Scientist: The target is a C40 family peptidase from Gammaproteobacteria: MRQLGVPYRYGGSNPNGFDCSGLVHYSYNKAGKSVPRTTGALWDDARPVAEANLRAGDLLFFRISGKMSHVGLYIGGGRFVHAPSSGKRVTVADLQSDFYSSALIRAGRPR

The starting binder is a nanobody, numbered sequentially along its chain rather than by an antibody scheme: QVQLQESGGGLVQPGGSLRLSCAASGTTLGLILMGWYRQAPGKERELVASILGDDMTNYAESVEGRFTISRDNVKNTLYLQMNSLKPEDTAMYYCRDLFTDSWGQGTQVTVSS

Structure prediction before any mutation:
């Protein structure tokens, strides 16, 4: 509940507000693992994972507006959690929706 | 609304084992980011173990090698296997969904001869 409905905040990485990579950074940090803070650095750091091998905790990288600019956190069952954009709140989305399935570039697993 | 219910606590002799369970209900996020905490009398709650995804675990130094956190996504249940228990492990044990910041009510573990 606390993370769902948390507003998107550019540069945010705590429960008062998240951007997309800030949500990922917070989640991994709570699990005792340090990961890069930005979407680009997460992309560079994570090893690719085939969609058939997705596990809860894997990162989903999306092309938005023509470039890789968005990351979400896979939670199983074809669903992921993310902080979508300004004016939106942390929410769960369906990976198989038309928008997200077509926007997905790859999945990755932090080293 | 996430609801968490711990079970499996009890009285055990030093060197014994217990497995704690945490049944989750009402969640839309599954058990993606979970932790076990404990609180001994007069002390602050402390993290015992946490898990993110399938195998990214973290343990307090005092329990590493003796305790194992795991989960069963089919049963929607988090576990803490506690082996080689010591009197110092005596505490109320809580599960926490770190993503929703929800706590269970706790289960007592008492290790004494």
């Amino acid at each position: 509940m606390r993370q769902l409905g948390v507003p998107y905040r550019y540069g945010g990485s705590n429960p008062n507000g998240f951007d997309c990579s800030g949500l990922v950074h917070y989640s991994y940090n709570k699990a005792g693992k340090s990961v890069p803070r930005t979407t680009g650095a997460l992309w560079d750091d994570a090893r690719p994972v085939a969609e058939a091998n997705l596990r809860a905790g894997d990162l989903l990288f999306f092309r938005i507006s023509g470039k890789m600019s968005h990351v979400g956190l896979y939670i199983g069952g074809g669903r992921f959690v993310h902080a979508p954009s300004s004016g939106k709140r942390v929410t769960v989305a369906d990976l198989q929706s038309d928008f997200y399935s077509s926007a997905l570039i790859r999945a990755g697993r932090p080293r | 609304q996430v609801q968490l219910q711990e079970s499996g606590g009890g009285l055990v002799q030093p060197g014994g084992s217990l497995r704690l369970s945490c049944a989750a209900s009402g969640t839309t996020l599954g058990l993606i980011l979970m932790g076990w905490y404990r609180q001994a009398p007069g002390k602050e709650r402390e993290l015992v173990a946490s898990i993110l995804g399938d195998d990214m675990t973290n343990y307090a130094e005092s329990v590493e090698g003796r305790f194992t956190i795991s989960r069963d996504n089919v049963k929607n249940t988090l576990y803490l296997q506690m082996n080689s228990l010591k009197p110092e492990d005596t505490a109320m044990y809580y599960c926490r969904d770190l993503f929703t910041d929800s706590w269970g009510q706790g289960t007592q573990v008492t290790v004494s001869s």

All the structures and binding effects discussed here are computed, and none is measured in a laboratory.

What does L33H do in the binder's CDR1?

Colleague: Predicted binding is weaker. The leucine rests against target S27, K30 and A31, whereas the histidine variant has no reliably predicted pose. A polar ring may be a poor substitute for an aliphatic side chain against this helix. The starting design remains the baseline.

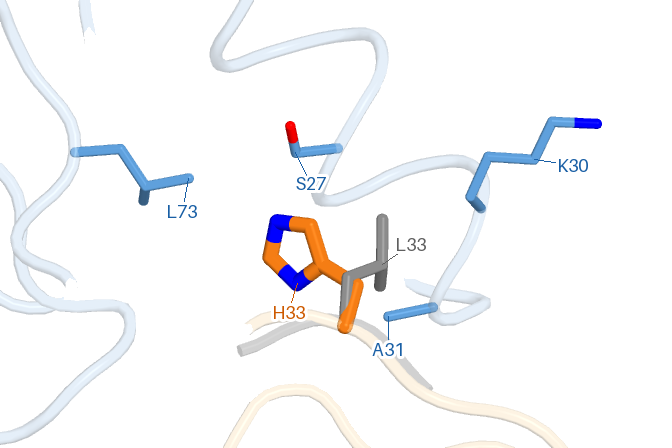
Binder mutation L33H, with the old side chain in gray, the new one in orange, and target S27, K30, A31 and L73 in blue. The close-ups each come from a single predicted structure, whose polar contacts are dashed; the text counts only contacts that most of the models share.

Scientist: What about D54T, in CDR2?

Colleague: Computed binding goes up sharply. The aspartate forms a salt bridge with target R55. With threonine the binder shifts, and this residue lies against target G76 and makes a backbone-to-backbone hydrogen bond with I75. Binder I32 also reaches target V81 and V92, and binder L98 meets target K30, although binder D55 loses its own salt bridge to R55. The benefit may come from the new seating as a whole. D54T joins the baseline.

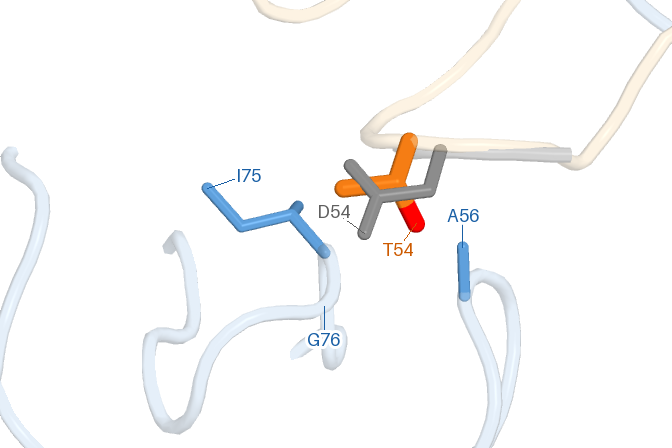
D54T beside target A56, I75 and G76.

Scientist: How does T54D/L98I fare, pairing the reversal with a CDR3 mutation?

Colleague: It scores far below the baseline. There, binder T54 and L98 form backbone hydrogen bonds to target I75 and Y26, respectively, but this variant cannot be placed with confidence. Restoring the aspartate plausibly contributes, though the pair alone cannot tell us how to divide the loss.

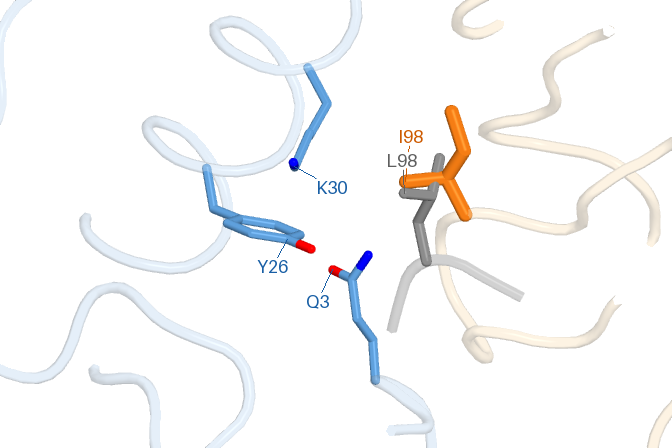
The L98I mutation of this pair, with target Q3, Y26 and K30.

Scientist: And G26D in CDR1?

Colleague: Predicted binding is about the same. The glycine only grazes target L4, and the aspartate finds no lasting partner, so the added charge seems to sit outside the interface. The baseline keeps glycine.

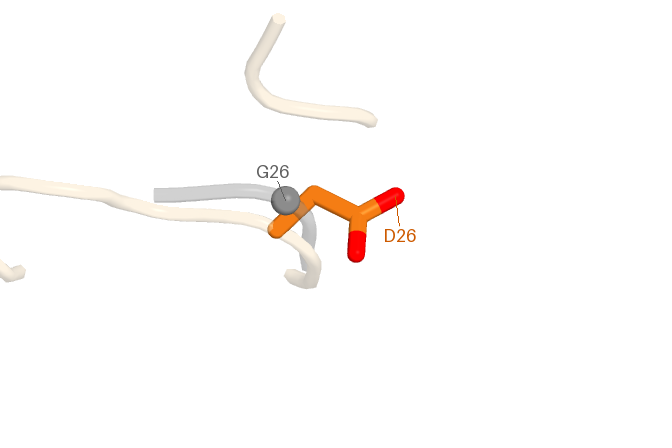
G26D, with no target residue near enough to be drawn.

Scientist: What happens with L98Y?

Colleague: It is predicted to impair binding severely. Besides its backbone hydrogen bond to target Y26, the leucine leans on target K30, whose long carbon chain can serve as a nonpolar surface. Tyrosine yields no dependable pose. Its larger, rigid ring may not fit there, but that is an inference.

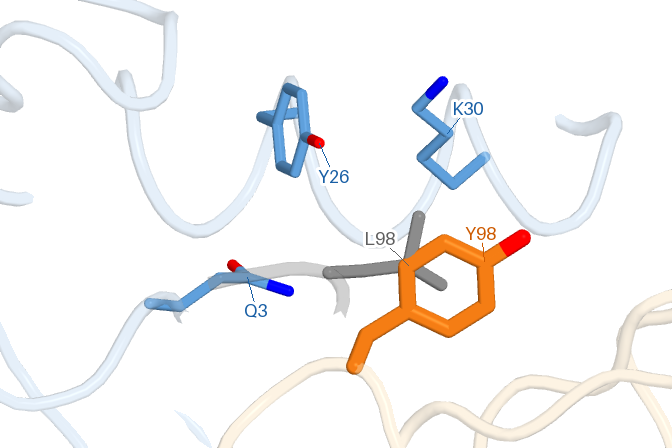
L98Y near target Q3, Y26 and K30.

Scientist: And L98I by itself?

Colleague: Computed binding drops steeply, so this mutation is damaging even without T54D. Isoleucine keeps the hydrogen bond and the contact with target K30, and also touches the neighboring Y26. Elsewhere, however, binder I32 loses target V81 and V92, and binder L33 loses target Y26. Branching closer to the backbone may disturb how the adjacent loop sits, even though the two side chains are the same size.

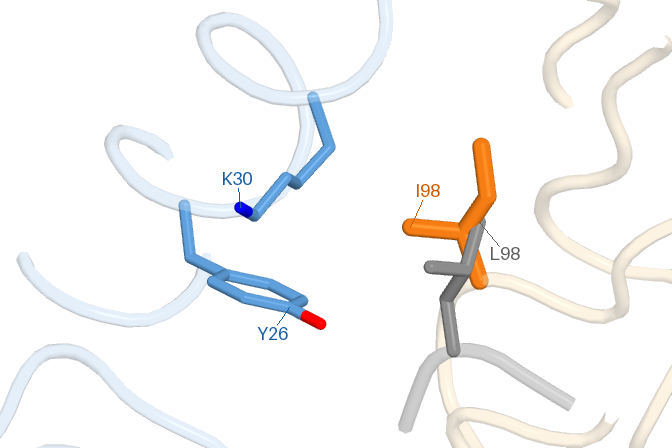
L98I with target Y26 and K30.

Scientist: What comes of S50Q/L98N?

Colleague: The pair is computed to be highly unfavorable. In the baseline, binder S50 just brushes target K30 and A31, close to where binder L98 sits. The variant's placement is too uncertain to assign new contacts. Glutamine might crowd the helix, or asparagine might give up useful nonpolar contact, and the two effects cannot be separated.

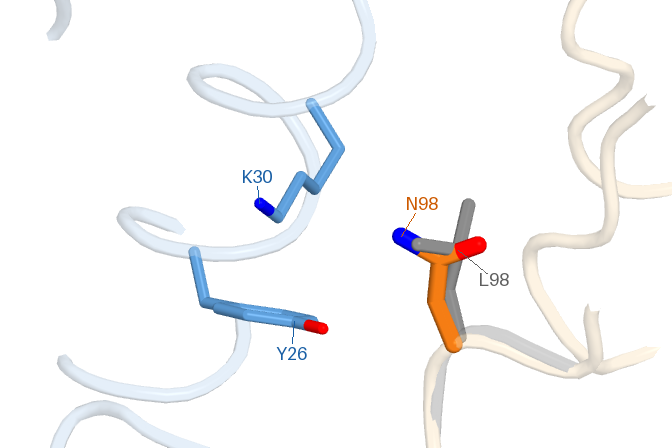
The L98N mutation of this pair, with target Y26 and K30.

Scientist: How about G26I?

Colleague: It scores level with the baseline. Isoleucine replaces glycine's faint touch on target L4 with no consistent contact, though binder L29 picks up target V90. Neither a charged nor a hydrophobic side chain makes a difference here, and glycine stays.

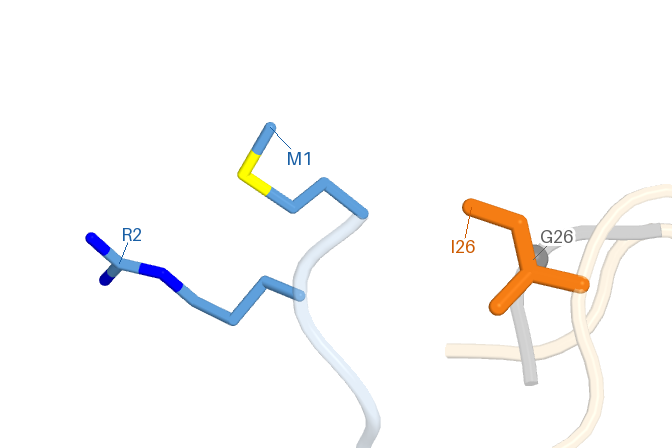
G26I alongside target M1 and R2.

Scientist: What does T100F do in CDR3?

Colleague: Predicted binding is much weaker. Threonine hardly reaches target V6, while phenylalanine settles against target L4 and the binder moves. Binder L52 gains target Y28 and G57, but binder I32, L33 and N58 lose target V92, Y26 and A31, respectively. The ring's new contact seems to come at the expense of the wider fit.

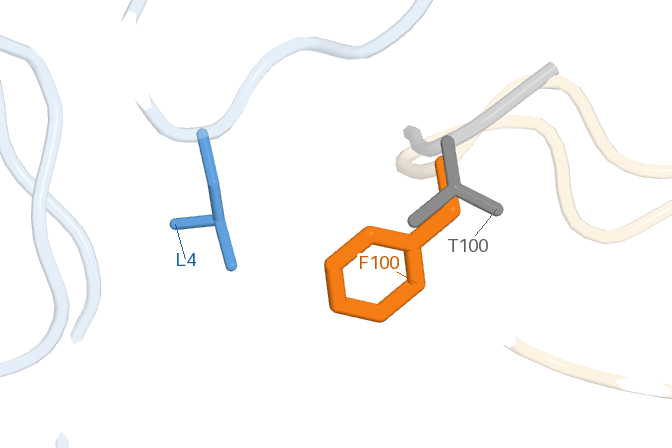
T100F next to target L4.

Scientist: And the combination L33V/S50R?

Colleague: Computed binding goes down. Valine retains leucine's contacts with target S27 and K30 but trades Y26 for A31. Arginine goes beyond serine's light touch, lying against target A31 and hydrogen bonding to the K30 backbone. Among other rearrangements, binder I32 loses target I75 and V92. That lost hydrophobic packing may outweigh the gains, but neither mutation can be singled out.

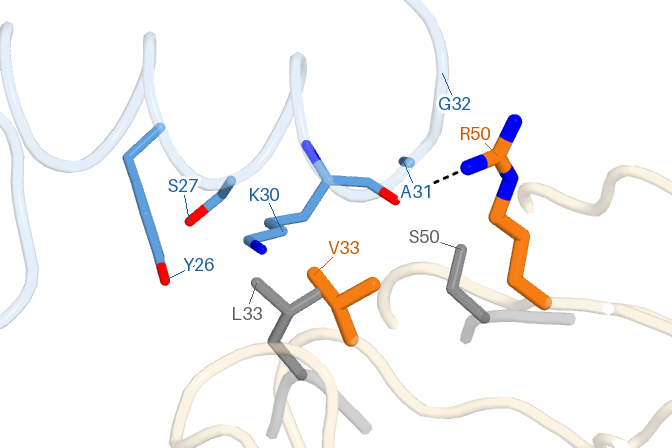
L33V/S50R with target Y26, S27, K30, A31 and G32.

Scientist: What is the effect of G53Y in CDR2?

Colleague: This variant falls far below the baseline. The glycine sits just within reach of target A56 and I75, and with tyrosine no convincing pose emerges. There may be no room for a ring, or the loop may need a backbone shape that glycine adopts more easily. The baseline still carries only D54T.

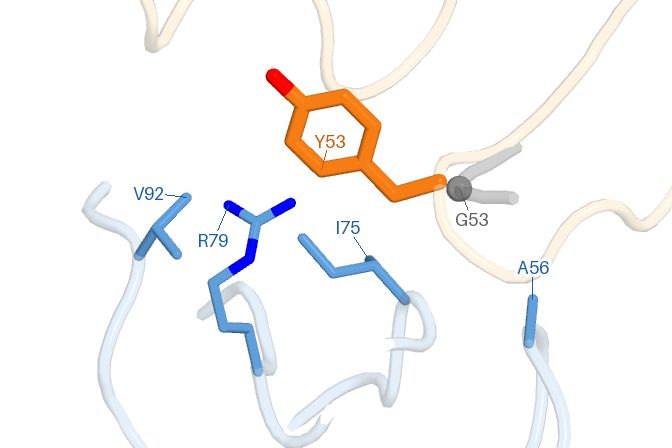
G53Y among target A56, I75, R79 and V92.

Scientist: And M56W, in the same loop?

Colleague: Predicted binding is stronger. Methionine contacts target Y28 and A56. Tryptophan spreads across target Y28, K33 and P110 and adds a hydrogen bond to Y28, so a broad ring with a hydrogen-bond donor appears to suit this spot. The pose adjusts too: binder T54 meets target R55, and binder I32 exchanges target V81 and V92 for A56. The baseline becomes D54T/M56W.

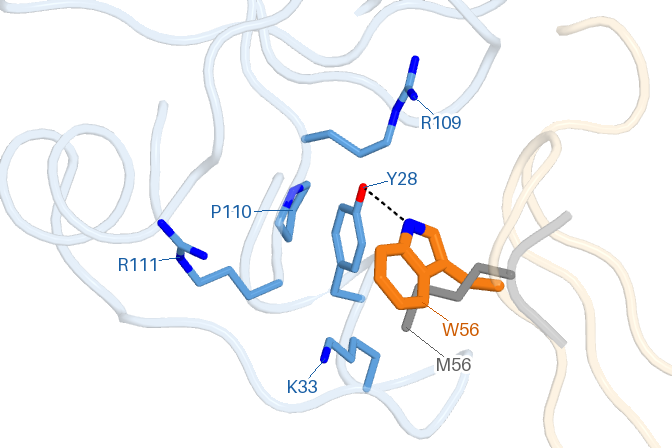
M56W with target Y28, K33, R109, P110 and R111.

Scientist: What about D55E next door?

Colleague: Computed binding hardly moves. The aspartate forms salt bridges with target R55 and R109 but lies near the like-charged target D58. Glutamate keeps only the R55 bridge, shedding both an attraction and a repulsion. Binder T54 loses contacts while binder L52 and L98 gain some. These changes may roughly cancel, and aspartate is retained.

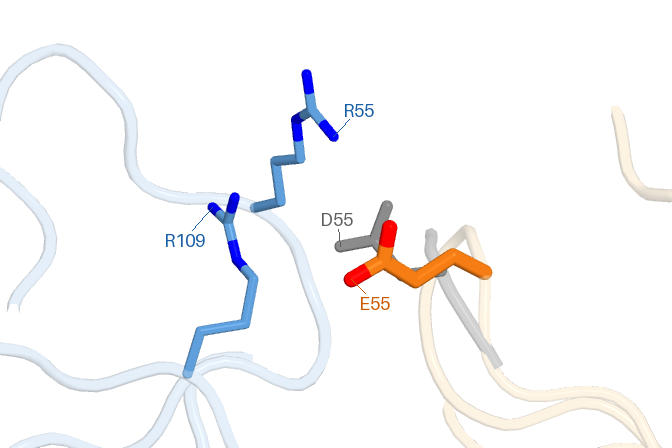
D55E beside target R55 and R109.

Scientist: How does I32F do in CDR1?

Colleague: It scores about even with the baseline. Isoleucine covers target A56 and I75, and phenylalanine extends that to G57 and L73. Other contacts come and go, including the loss of binder F99's backbone hydrogen bond with target Q3. The wider coverage brings no clear net benefit, so this variant is not adopted.

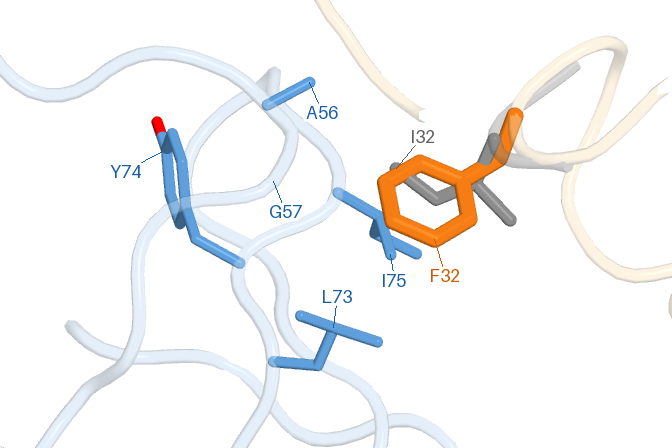
I32F with target A56, G57, L73, Y74 and I75.

Scientist: And T100R?

Colleague: That is predicted to impair binding. In the current baseline the threonine rests on target M1, whereas arginine only skims target Q3 and L4. The binder shifts, and its T54 loses both the contact with target R55 and a backbone hydrogen bond it now has with target A56. Both large replacements at binder position 100 alter the pose, which suggests that a small residue fits more easily.

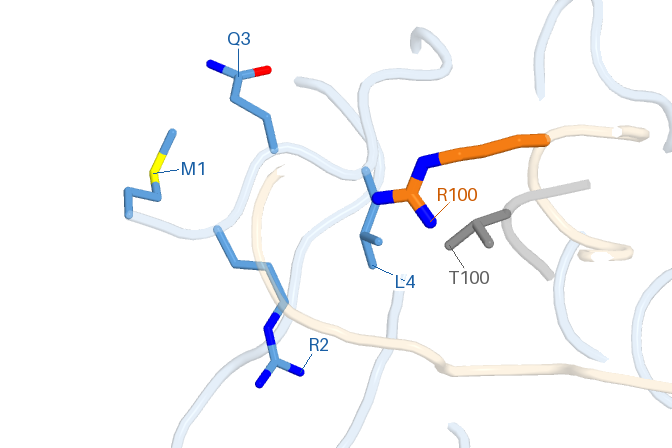
T100R near target M1, R2, Q3 and L4.

Scientist: What does R96H do in CDR3?

Colleague: It is computed to be unfavorable. The arginine lies near target K30, another positive charge, and histidine removes that pairing without making a stable contact of its own. Binder I32 loses target A56, but several contacts appear elsewhere, so the contacts do not readily explain the result. Arginine stays.

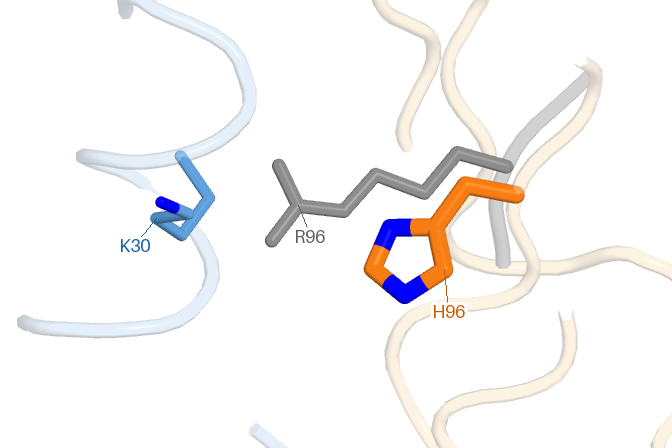
R96H with target K30.

Scientist: What happens with I32F/F99L?

Colleague: Computed binding goes up. Binder F32 again adds target G57 and L73 to A56 and I75. At binder position 99, phenylalanine lies against target Q3, L4 and V81, with a backbone hydrogen bond to Q3. Leucine instead nestles against target F18, L23 and Y26 in a shifted pose, and binder L29 takes up target V81.

Since I32F alone changes little on the same baseline, F99L appears to make the difference, perhaps by fitting that hydrophobic cluster. Whether it needs F32 is unknown. Both mutations enter the baseline.

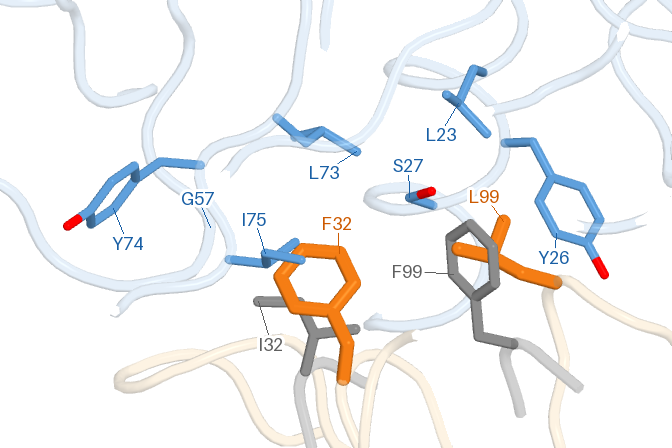
I32F/F99L with target L23, Y26, S27, G57, L73, Y74 and I75.

Scientist: And L52M in CDR2?

Colleague: Predicted binding is essentially unchanged. Leucine and methionine both lie against target S27, Y28 and A31, so this face of the helix seems to accept either medium-sized nonpolar side chain. Leucine is kept.

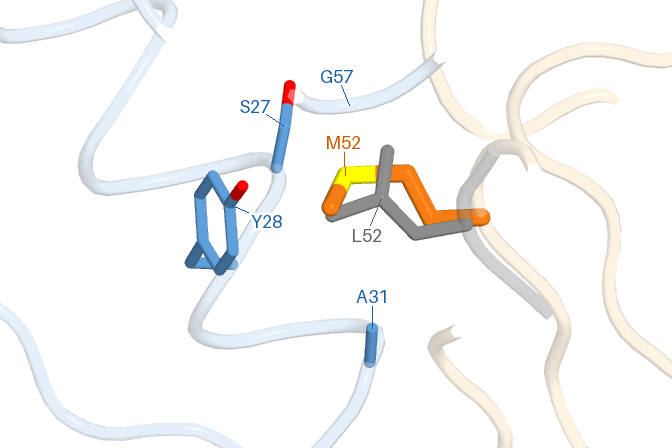
L52M beside target S27, Y28, A31 and G57.

Scientist: Which design is best overall?

Colleague: The one carrying I32F/D54T/M56W/F99L. Its predicted binding is far stronger than that of the starting design, and its interface is modelled with confidence. Its sequence is: QVQLQESGGGLVQPGGSLRLSCAASGTTLGLFLMGWYRQAPGKERELVASILGTDWTNYAESVEGRFTISRDNVKNTLYLQMNSLKPEDTAMYYCRDLLTDSWGQGTQVTVSS

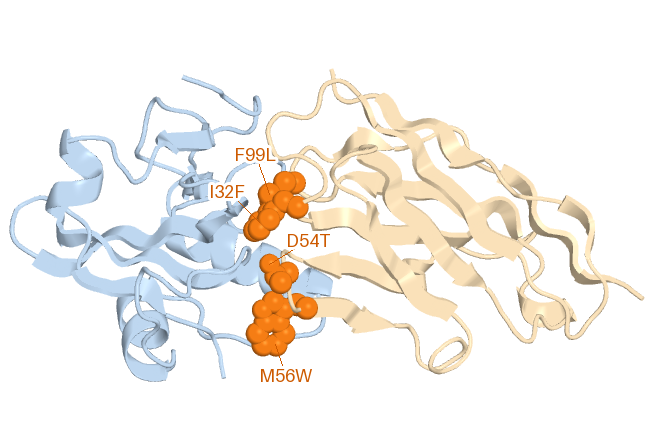
The whole final complex, with the target in pale blue, the binder in pale orange, and the side chains that differ from the start as orange spheres.

Scientist: So what does this target want from a binder?

Colleague: The predictions favor nonpolar packing along the target helix that includes L23 to A31. Binder L33, L52, L98 and L99 supply it, with methionine also tolerated at 52. Binder position 56 does better with tryptophan, which both covers target Y28 and reaches K33. On the neighboring strands, binder L29 and F32 together cover target L73, I75 and V81.

Polar contacts complete the modelled interface. Threonine is favored over aspartate at binder position 54, where it hydrogen bonds to the backbone of target A56. Either acidic residue at binder position 55 can pair with target R55, and binder S50 hydrogen bonds to the backbone of target K30.

On the binder, the predictions argue against histidine at 33 or 96, tyrosine in place of G53, bulky residues at 100, and replacing L98, even with isoleucine. Position 26 appears to offer little. A new local contact can accompany weaker predicted binding, so each mutation is best judged by how all three loops sit afterward.